# Substitutions in an antibody Fv modelled against isochorismatase

The target was isochorismatase from an Acidimicrobiaceae bacterium.

Target sequence: MFISIDPETKTASIQEPEVLTAFHIESPEHNEDAVASIIGNGAEAAEDAHVWVSIEWITRNVEGEVSSNWREDFSGMVQYATSKGWVNESETHLKAHIKVD

Starting Fv (heavy chain H: and light chain L:, each numbered sequentially): VH: EVQLVESGGGLVQPGGSLKLSCAASGFTSIITDINWVRQAPGKGLEWVARIDLGFDDSDTYYADSVKDRFTISRDDSKNTAYLQMNNLKTEDTAVYYCARGTFTDDSYFYYWGQGTLVTVSS VL: QTVVTQEPSLTVSPGGTVTLTCGSSTGAVTEGNYANWVQQKPGQAPRGLIGSTSNRFSGTPARFSGSLLGGKAALTLSGVQPEDEAEYYCLLSTQNPTVFGGGTKLTVL

Predicted complex (target, then binder):
Amino acid sequence: MFISIDPETKTASIQEPEVLTAFHIESPEHNEDAVASIIGNGAEAAEDAHVWVSIEWITRNVEGEVSSNWREDFSGMVQYATSKGWVNESETHLKAHIKVD
Amino acid sequence: EVQLVESGGGLVQPGGSLKLSCAASGFTSIITDINWVRQAPGKGLEWVARIDLGFDDSDTYYADSVKDRFTISRDDSKNTAYLQMNNLKTEDTAVYYCARGTFTDDSYFYYWGQGTLVTVSS
Amino acid sequence: QTVVTQEPSLTVSPGGTVTLTCGSSTGAVTEGNYANWVQQKPGQAPRGLIGSTSNRFSGTPARFSGSLLGGKAALTLSGVQPEDEAEYYCLLSTQNPTVFGGGTKLTVL
Repeated sequence: MFISIDPETKTASIQEPEVLTAFHIESPEHNEDAVASIIGNGAEAAEDAHVWVSIEWITRNVEGEVSSNWREDFSGMVQYATSKGWVNESETHLKAHIKVD
Repeated sequence: EVQLVESGGGLVQPGGSLKLSCAASGFTSIITDINWVRQAPGKGLEWVARIDLGFDDSDTYYADSVKDRFTISRDDSKNTAYLQMNNLKTEDTAVYYCARGTFTDDSYFYYWGQGTLVTVSS
Repeated sequence: QTVVTQEPSLTVSPGGTVTLTCGSSTGAVTEGNYANWVQQKPGQAPRGLIGSTSNRFSGTPARFSGSLLGGKAALTLSGVQPEDEAEYYCLLSTQNPTVFGGGTKLTVL
């Protein structure tokens, strides 16, 4: 799963939501604050070209686009990310690295 | 039925190379970290390498004894992990296992393959 | 370099109780070390028993339990069966490297 950023239209879209072995941002814009602003919905800049992305925003944006088992599998992905320190303390956000598009 | 199958082992001379594969099938949950663990004849288990999920370009980790000689990789489209072993030494002689976990486990060593034998001998 | 230390061998009678321990050269073992226990019977591949200190994997018999005890990880077998005769490895994660202990050979007599 990755978030695709279009800085010209200021839009964010979730791509490959069924692929739960990866989670990152693909963007020609690398500034964390700019990317977080484009995503919106409670996204927050993090250090070192990362953005905290709302888990609720992810689940809403993929609704109707994924299989019936996706919610359980995604919960497992969040649990894995928690064990790696990629989930915030309140367990509301996932940390995503910004990669060059 | 979950299966892990290692392959690519064999007899090689010191300084040679081998590439091991670990093919996974029958998993209903997402496969997480992949580890290579080896066991020399009559010895205990030794961790060799780990590759994490690609959240941050698939972080890789190596035991000091294999660093700069071995390269771990994964191809999730094929449910397969690889261990490229270069500049092999006689002390690398072992059975090589892959071990994997799932999202629901707090462990990366729940599932094991049957192993593949690597013999490094003159 | 982290060293993980286990008893080299232990003996227990069938139906008895035994505790295997797993210590770290870097200090007390905590939940943050994600202790795992792995069983290997002669001529067989290893299998996972317990992860994250105390979590039994599916298929691990209820007589196996994991805990922290006296600054070490511990594997307790209650009501030991003859088929539990095996080598038991502990492993600890210290952020980057994973380190296996030397293994404990459990003999059931």

All structures and binding outcomes described here were computed, not measured.

## 1. H:Phe55→Tyr and H:Phe103→Met

In the starting design, H:Phe55 of CDR-H2 lay against target Thr21, Ala22, Phe23, Met77 and Trp86, while H:Phe103 of CDR-H3 covered target Leu20, Gly76, Met77 and Tyr80. The variant ranked far worse than the start, which remained the current lead. It could not be placed reliably on the target. A hydroxyl may have been unwelcome in the mostly nonpolar site around H:Phe55, or methionine may have filled the second site less well than a ring.

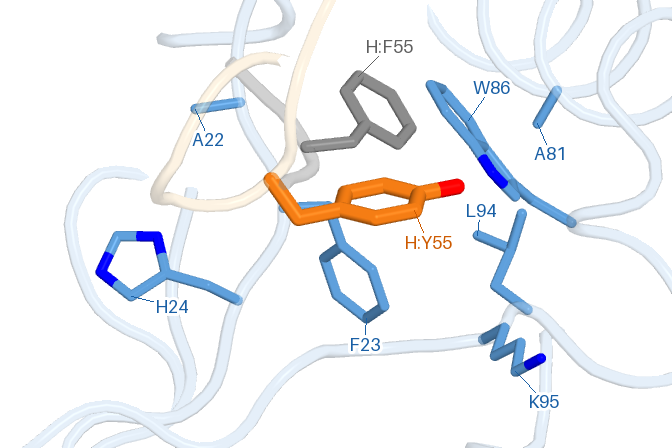
H:Phe55→Tyr, with the old side chain in gray, the new one in orange and target residues, including Phe23 and Trp86, in blue. Only one of the repeated predictions is pictured each time, with dashes for its possible hydrogen bonds; the description keeps to bonds found in a majority of the models.

## 2. H:Ser29→Asn and H:Asp56→Glu

H:Ser29 in CDR-H1 had no persistent target contact, and H:Asp56 in CDR-H2 only grazed target His50 and His97. The pair was predicted to improve binding, and the variant became the current lead.

H:Glu56 hydrogen-bonded to target His50, rested on Trp86 and made a backbone hydrogen bond with Lys99, whereas H:Asn29 merely brushed target Asp73. Elsewhere, H:Gly54 gained a main-chain hydrogen bond with target Phe23, H:Ile31 reached target Leu20, and H:Asp57 traded its salt bridge with target Lys99 for a hydrogen bond to His97. Packing of H:Thr32 on target Tyr80 and of H:Phe55 on target Ala22 was lost. Glutamate's longer reach plausibly helped, although neither substitution was tested alone.

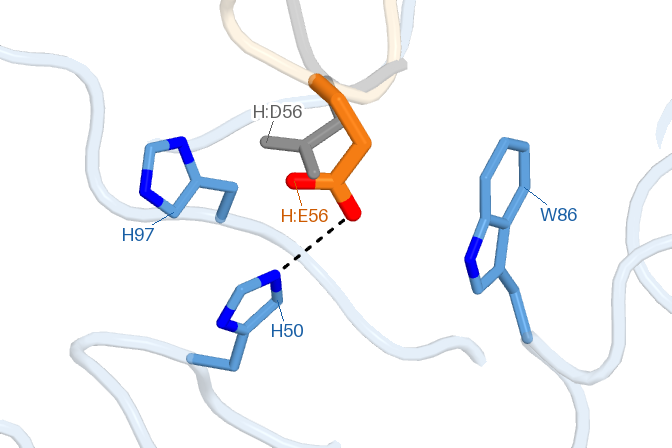
H:Asp56→Glu beside target His50, Trp86 and His97.

## 3. H:Asp52→Trp and H:Phe55→Leu

Within CDR-H2, H:Asp52 formed a salt bridge with target Lys84, and H:Phe55 now sat among target Phe23, Met77, Tyr80, Ala81 and Trp86. This variant was a far poorer predicted binder than the current lead. No dependable complex emerged, but losing a charge pair, adding a bulky indole and shrinking a well-enclosed side chain could each have contributed.

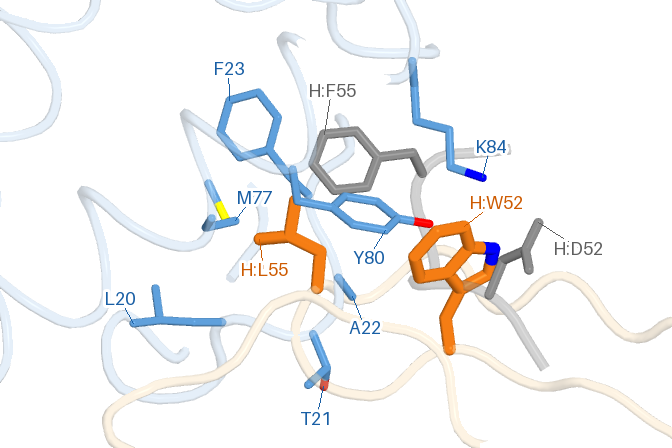
H:Asp52→Trp and H:Phe55→Leu overlaid on the earlier pose, near target Phe23, Met77 and Lys84.

## 4. H:Asp52→Glu and H:Leu53→Phe

H:Asp52 paired with target Lys84. Its neighbor H:Leu53 contacted target Thr21 and Tyr80 and made a backbone hydrogen bond to the latter. Together the substitutions were predicted to weaken binding greatly, leaving the binding geometry uncertain. Both preserved chemical character while adding size, which suggested limited room at one or both positions.

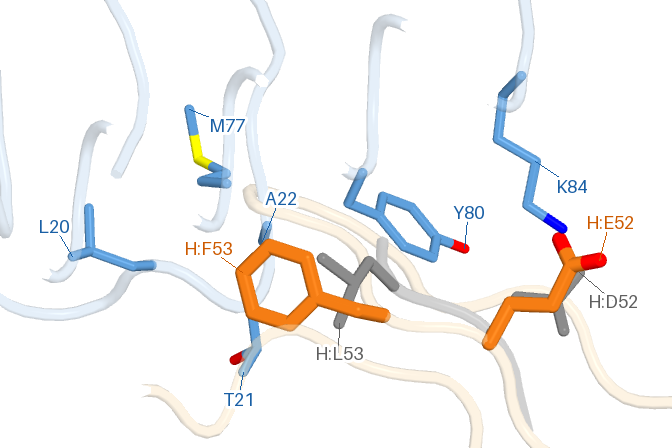
H:Asp52→Glu and H:Leu53→Phe overlaid on the earlier pose, near target Thr21, Tyr80 and Lys84.

## 5. H:Glu56→Leu and H:Asp57→Leu

H:Glu56 engaged target His50, Trp86 and Lys99, and H:Asp57 hydrogen-bonded to target His97. With leucine at both CDR-H2 positions, the Fv ranked far worse, and its contacts could not be assigned. Leucine side chains cannot accept hydrogen bonds, so they probably suited this histidine- and lysine-bearing surface less well than carboxylates did.

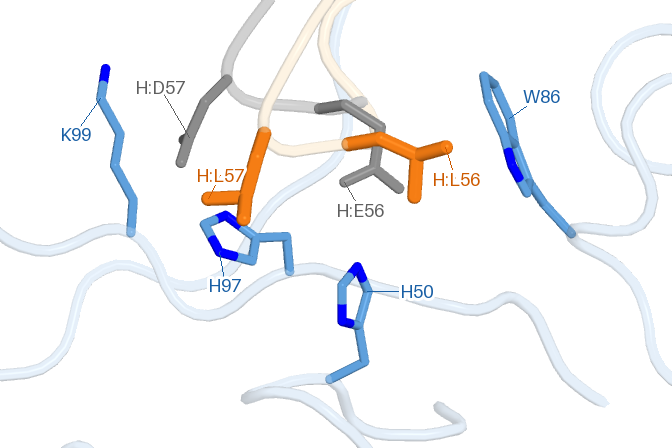
H:Glu56→Leu and H:Asp57→Leu with target His50, Trp86, His97 and Lys99.

## 6. H:Ile30→Phe and H:Asp57→Asn

H:Ile30 in CDR-H1 made only glancing contact with target Thr21, while H:Asp57 bonded to target His97. The variant was predicted to bind far worse and had no well-defined placement. Asparagine can still hydrogen-bond, so the cost may have come from the missing charge or from the larger ring in CDR-H1.

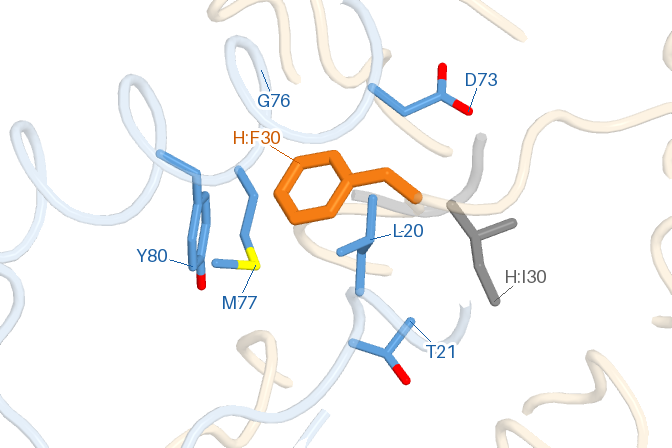
H:Ile30→Phe near target Leu20, Thr21 and Asp73.

## 7. H:Ile31→Lys and H:Asp33→Gln

In CDR-H1, H:Ile31 rested against target Leu20, Asp73 and Met77. H:Asp33 both contacted and hydrogen-bonded to target Tyr80, and it formed a salt bridge with Lys84. Replacing the two was predicted to impair binding severely. Without a trustworthy model, the cause could only be inferred: lysine brought charge to a partly nonpolar patch, and glutamine removed a short carboxylate that had served two partners.

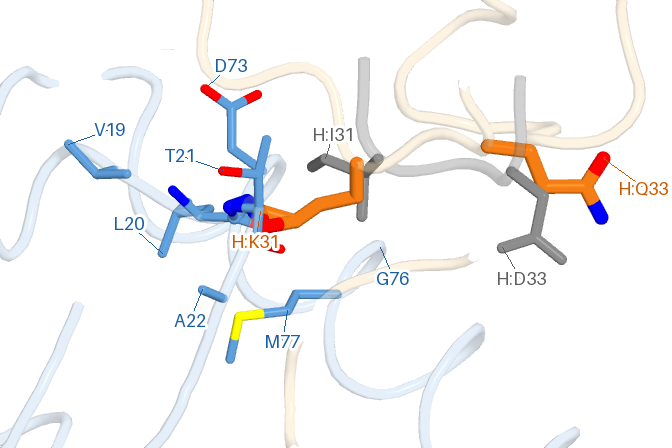
H:Ile31→Lys and H:Asp33→Gln with target Leu20, Asp73 and Met77.

## 8. H:Leu53→Ile and H:Asp57→Gly

H:Leu53 lay against target Thr21 and Tyr80, and H:Asp57 supplied the hydrogen bond to target His97. The result was a much poorer predicted binder whose orientation remained unresolved. Isoleucine branches closer to the backbone and may have fitted badly, while glycine removed a carboxylate and may have loosened CDR-H2.

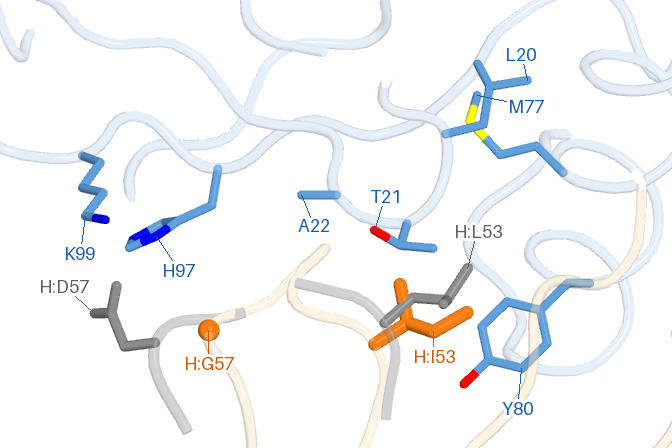
H:Leu53→Ile and H:Asp57→Gly with target Thr21, Tyr80 and His97.

## 9. H:Phe27→Tyr and H:Ile30→Leu

H:Phe27 had no lasting contact with the target, and H:Ile30 only skimmed target Thr21. These conservative CDR-H1 substitutions ranked far worse than the current lead and yielded no reliable complex. The contacts did not explain the result.

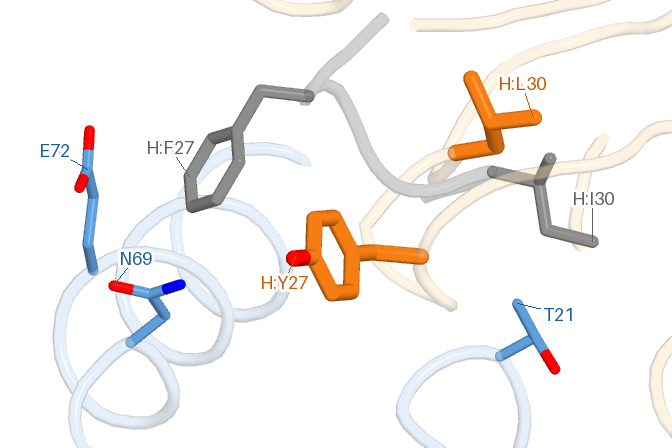
H:Phe27→Tyr and H:Ile30→Leu with target Thr21, Asn69 and Glu72.

## 10. H:Asp33→Phe and H:Tyr108→Glu

H:Asp33 linked target Tyr80 and Lys84, whereas H:Tyr108 in CDR-H3 touched that lysine only lightly. Binding was predicted to weaken sharply, and no credible arrangement was found. Phenylalanine could reproduce neither polar interaction of the aspartate, and a new acid in CDR-H3 apparently did not compensate or carried its own cost.

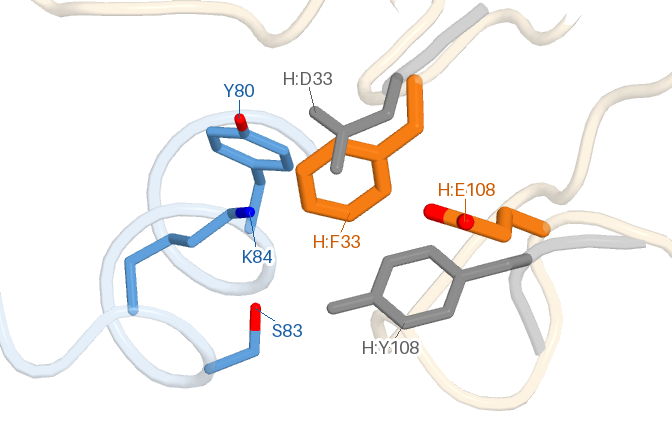
H:Asp33→Phe and H:Tyr108→Glu overlaid on the earlier pose, near target Tyr80, Ser83 and Lys84.

## 11. H:Asp33→Tyr and H:Asp57→Tyr

H:Asp33 held target Tyr80 and Lys84, and H:Asp57 engaged target His97. The double-tyrosine variant was predicted to bind much worse, with a position too uncertain to interpret. Large neutral rings were probably poor stand-ins for compact acids at one or both sites.

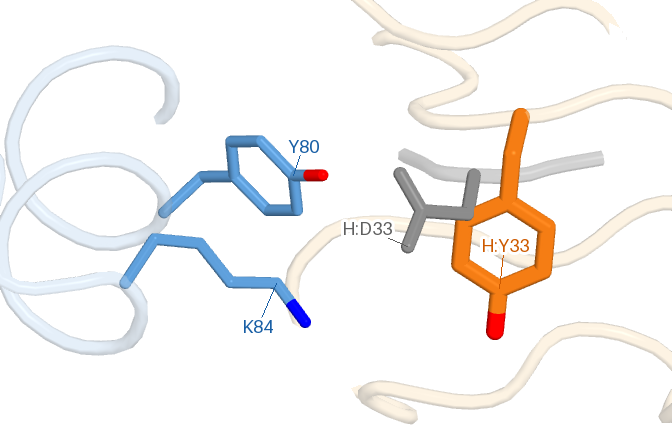
H:Asp33→Tyr beside target Tyr80 and Lys84.

## 12. H:Asp57→Gly and H:Phe103→Leu

In the current lead, H:Asp57 bonded to target His97, and H:Phe103 leaned on the target helix at Gly76 and Gln79. This combination ranked far worse and gave no clear binding mode. Glycine had also featured in variant 8 and may have been costly in both, but leucine could equally have covered the helix less well than a flat ring.

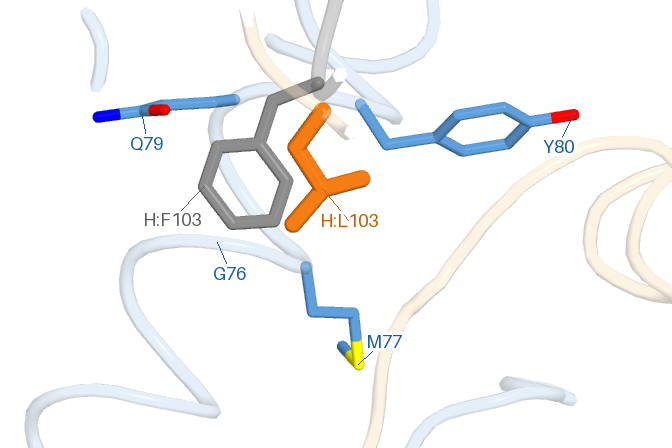
H:Phe103→Leu with target Gly76, Met77, Gln79 and Tyr80.

## 13. H:Thr104→Lys and L:Ser93→Gly

H:Thr104 in CDR-H3 just reached target Ser83, and L:Ser93 in CDR-L3 had no stable target contact. The variant was a better predicted binder and became the current lead, retaining the substitutions of variant 2.

Neither new residue touched the target consistently, but the Fv shifted. H:Ile30 settled on target Leu20, H:Thr32 on target Tyr80 and H:Glu56 on target His50. In exchange, H:Ile31 left target Leu20, H:Phe55 left target Ala81, and H:Glu56 lost its backbone bond with target Lys99. The benefit was probably indirect, perhaps through loop conformation, and could not be assigned to either substitution.

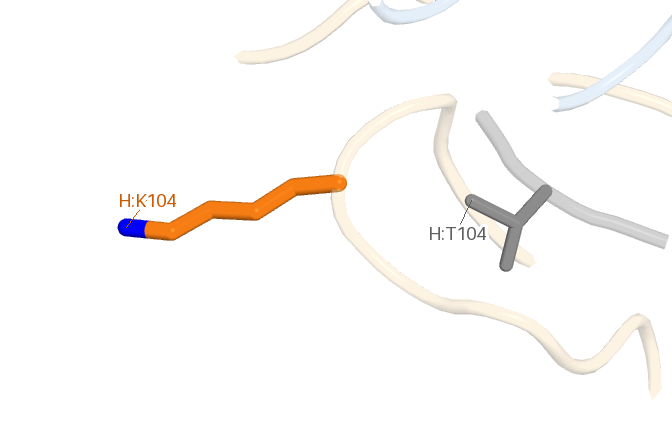
H:Thr104→Lys, with the earlier binder overlaid on the variant's pose and no target residue close enough to draw.

## 14. H:Asp33→Tyr and H:Tyr108→Trp

H:Asp33 still linked target Tyr80 and Lys84, and H:Tyr108 now lay on target Tyr80 and hydrogen-bonded to Ser83. The substitutions were predicted to impair binding greatly.

H:Tyr33 remained against target Tyr80 but made neither the hydrogen bond nor the salt bridge, and H:Trp108 found no steady partner. H:Gly54 also lost its main-chain bonds with target Thr21 and Phe23. These polar losses likely outweighed new packing of H:Phe55 on target Thr21 and H:Glu56 on target His97, as well as relief of the like-charge approach between H:Arg50 and target Lys84.

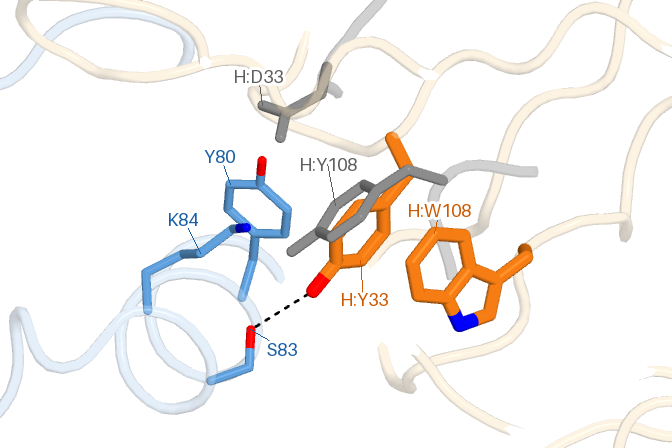
H:Asp33→Tyr and H:Tyr108→Trp with target Tyr80, Ser83 and Lys84.

## 15. H:Phe55→Leu and H:Phe103→Arg

H:Phe55 nestled among target Ala22, Phe23, Met77, Tyr80 and Trp86, and H:Phe103 covered target Leu20, Gly76, Met77 and Tyr80. The variant ranked far worse than the current lead and could not be positioned with confidence. Leucine may have underfilled the first site, as in variant 3, while arginine would have brought charge to a largely nonpolar surface.

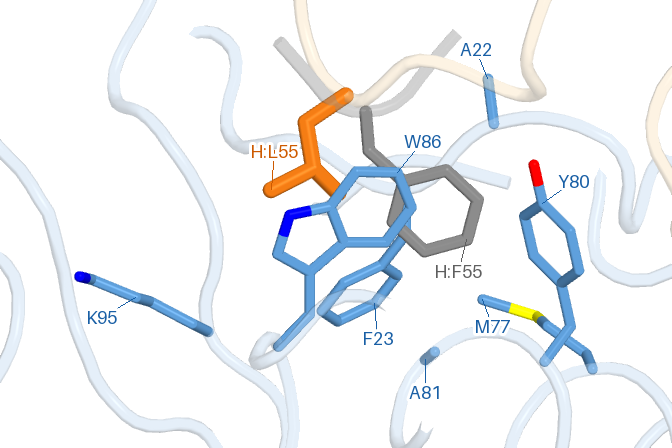
H:Phe55→Leu among target Phe23, Met77, Tyr80 and Trp86.

## 16. H:Ile30→Met and H:Asp33→Glu

H:Ile30 contacted target Leu20 and Asp73, and H:Asp33 bonded to target Tyr80 and Lys84. This Fv was predicted to bind far worse, so the current lead was kept.

H:Glu33 preserved the salt bridge and lay against target Tyr80 and Lys84, but the hydrogen bond to Tyr80 disappeared. H:Met30 only grazed target Thr21, H:Phe103 lost target Leu20, and H:Phe55 exchanged target Tyr80 for Ala81. Keeping the charge was therefore not enough for this pair; the lost hydrogen bond, reduced coverage of target Leu20, or both may have been responsible.

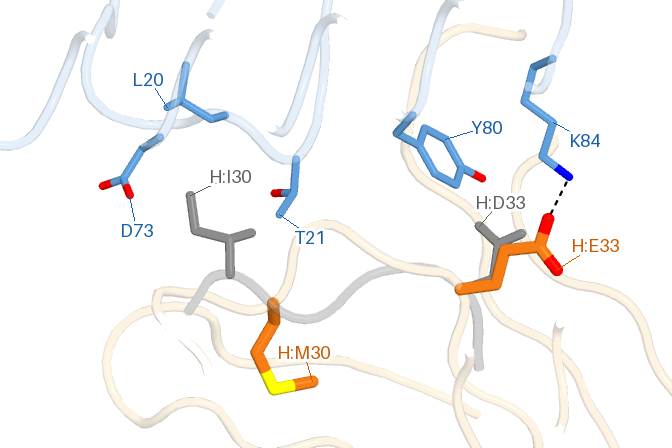
H:Ile30→Met and H:Asp33→Glu with target Leu20, Thr21, Tyr80 and Lys84.

## Final design and what the predictions favored

Variant 13 was best overall, carrying H:Ser29→Asn, H:Asp56→Glu, H:Thr104→Lys and L:Ser93→Gly. It ranked far better than the start, and its predicted interface was moderately confident.

Final sequence: VH: EVQLVESGGGLVQPGGSLKLSCAASGFTNIITDINWVRQAPGKGLEWVARIDLGFEDSDTYYADSVKDRFTISRDDSKNTAYLQMNNLKTEDTAVYYCARGTFKDDSYFYYWGQGTLVTVSS VL: QTVVTQEPSLTVSPGGTVTLTCGSSTGAVTEGNYANWVQQKPGQAPRGLIGSTSNRFSGTPARFSGSLLGGKAALTLSGVQPEDEAEYYCLLGTQNPTVFGGGTKLTVL

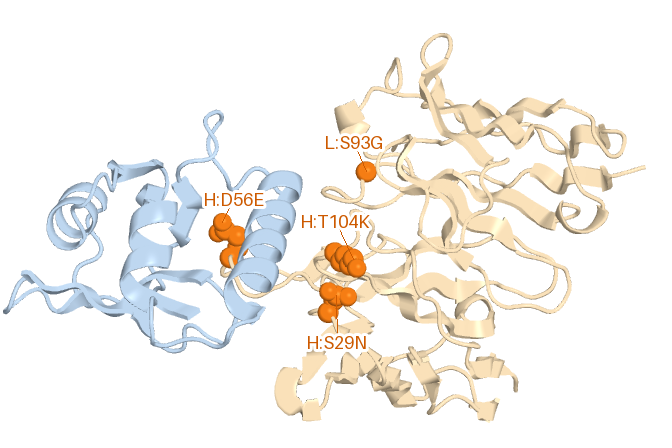
The final complex, with the target in pale blue, the binder in pale orange and side chains that differ from the start as orange spheres.

The heavy chain carried the modelled interface, with the light chain adding only L:Tyr34 against target Ser83. The predictions favored phenylalanine at H:55 and H:103, supported by aliphatic H:Ile30 and H:Leu53, over the target surface formed by Leu20, Phe23, Met77, Tyr80 and Trp86. They also favored short acids at H:33 and H:52 facing target Lys84, and acidic H:Glu56 and H:Asp57 beside target His50 and His97. Hydrogen bonds from H:Asp33 to target Tyr80, H:Tyr108 to target Ser83, and the H:Gly54 backbone to target Thr21 and Phe23 completed the arrangement.

The predictions disfavored variants that neutralized these acids, lengthened the two facing Lys84, replaced either phenylalanine or reshaped the aliphatic contacts, even conservatively. Because substitutions always came in pairs, these single-position preferences remained inferences. Both predicted gains came from keeping the central side chains and changing residues with little or no target contact, although variant 9 showed that such positions were not automatically safe.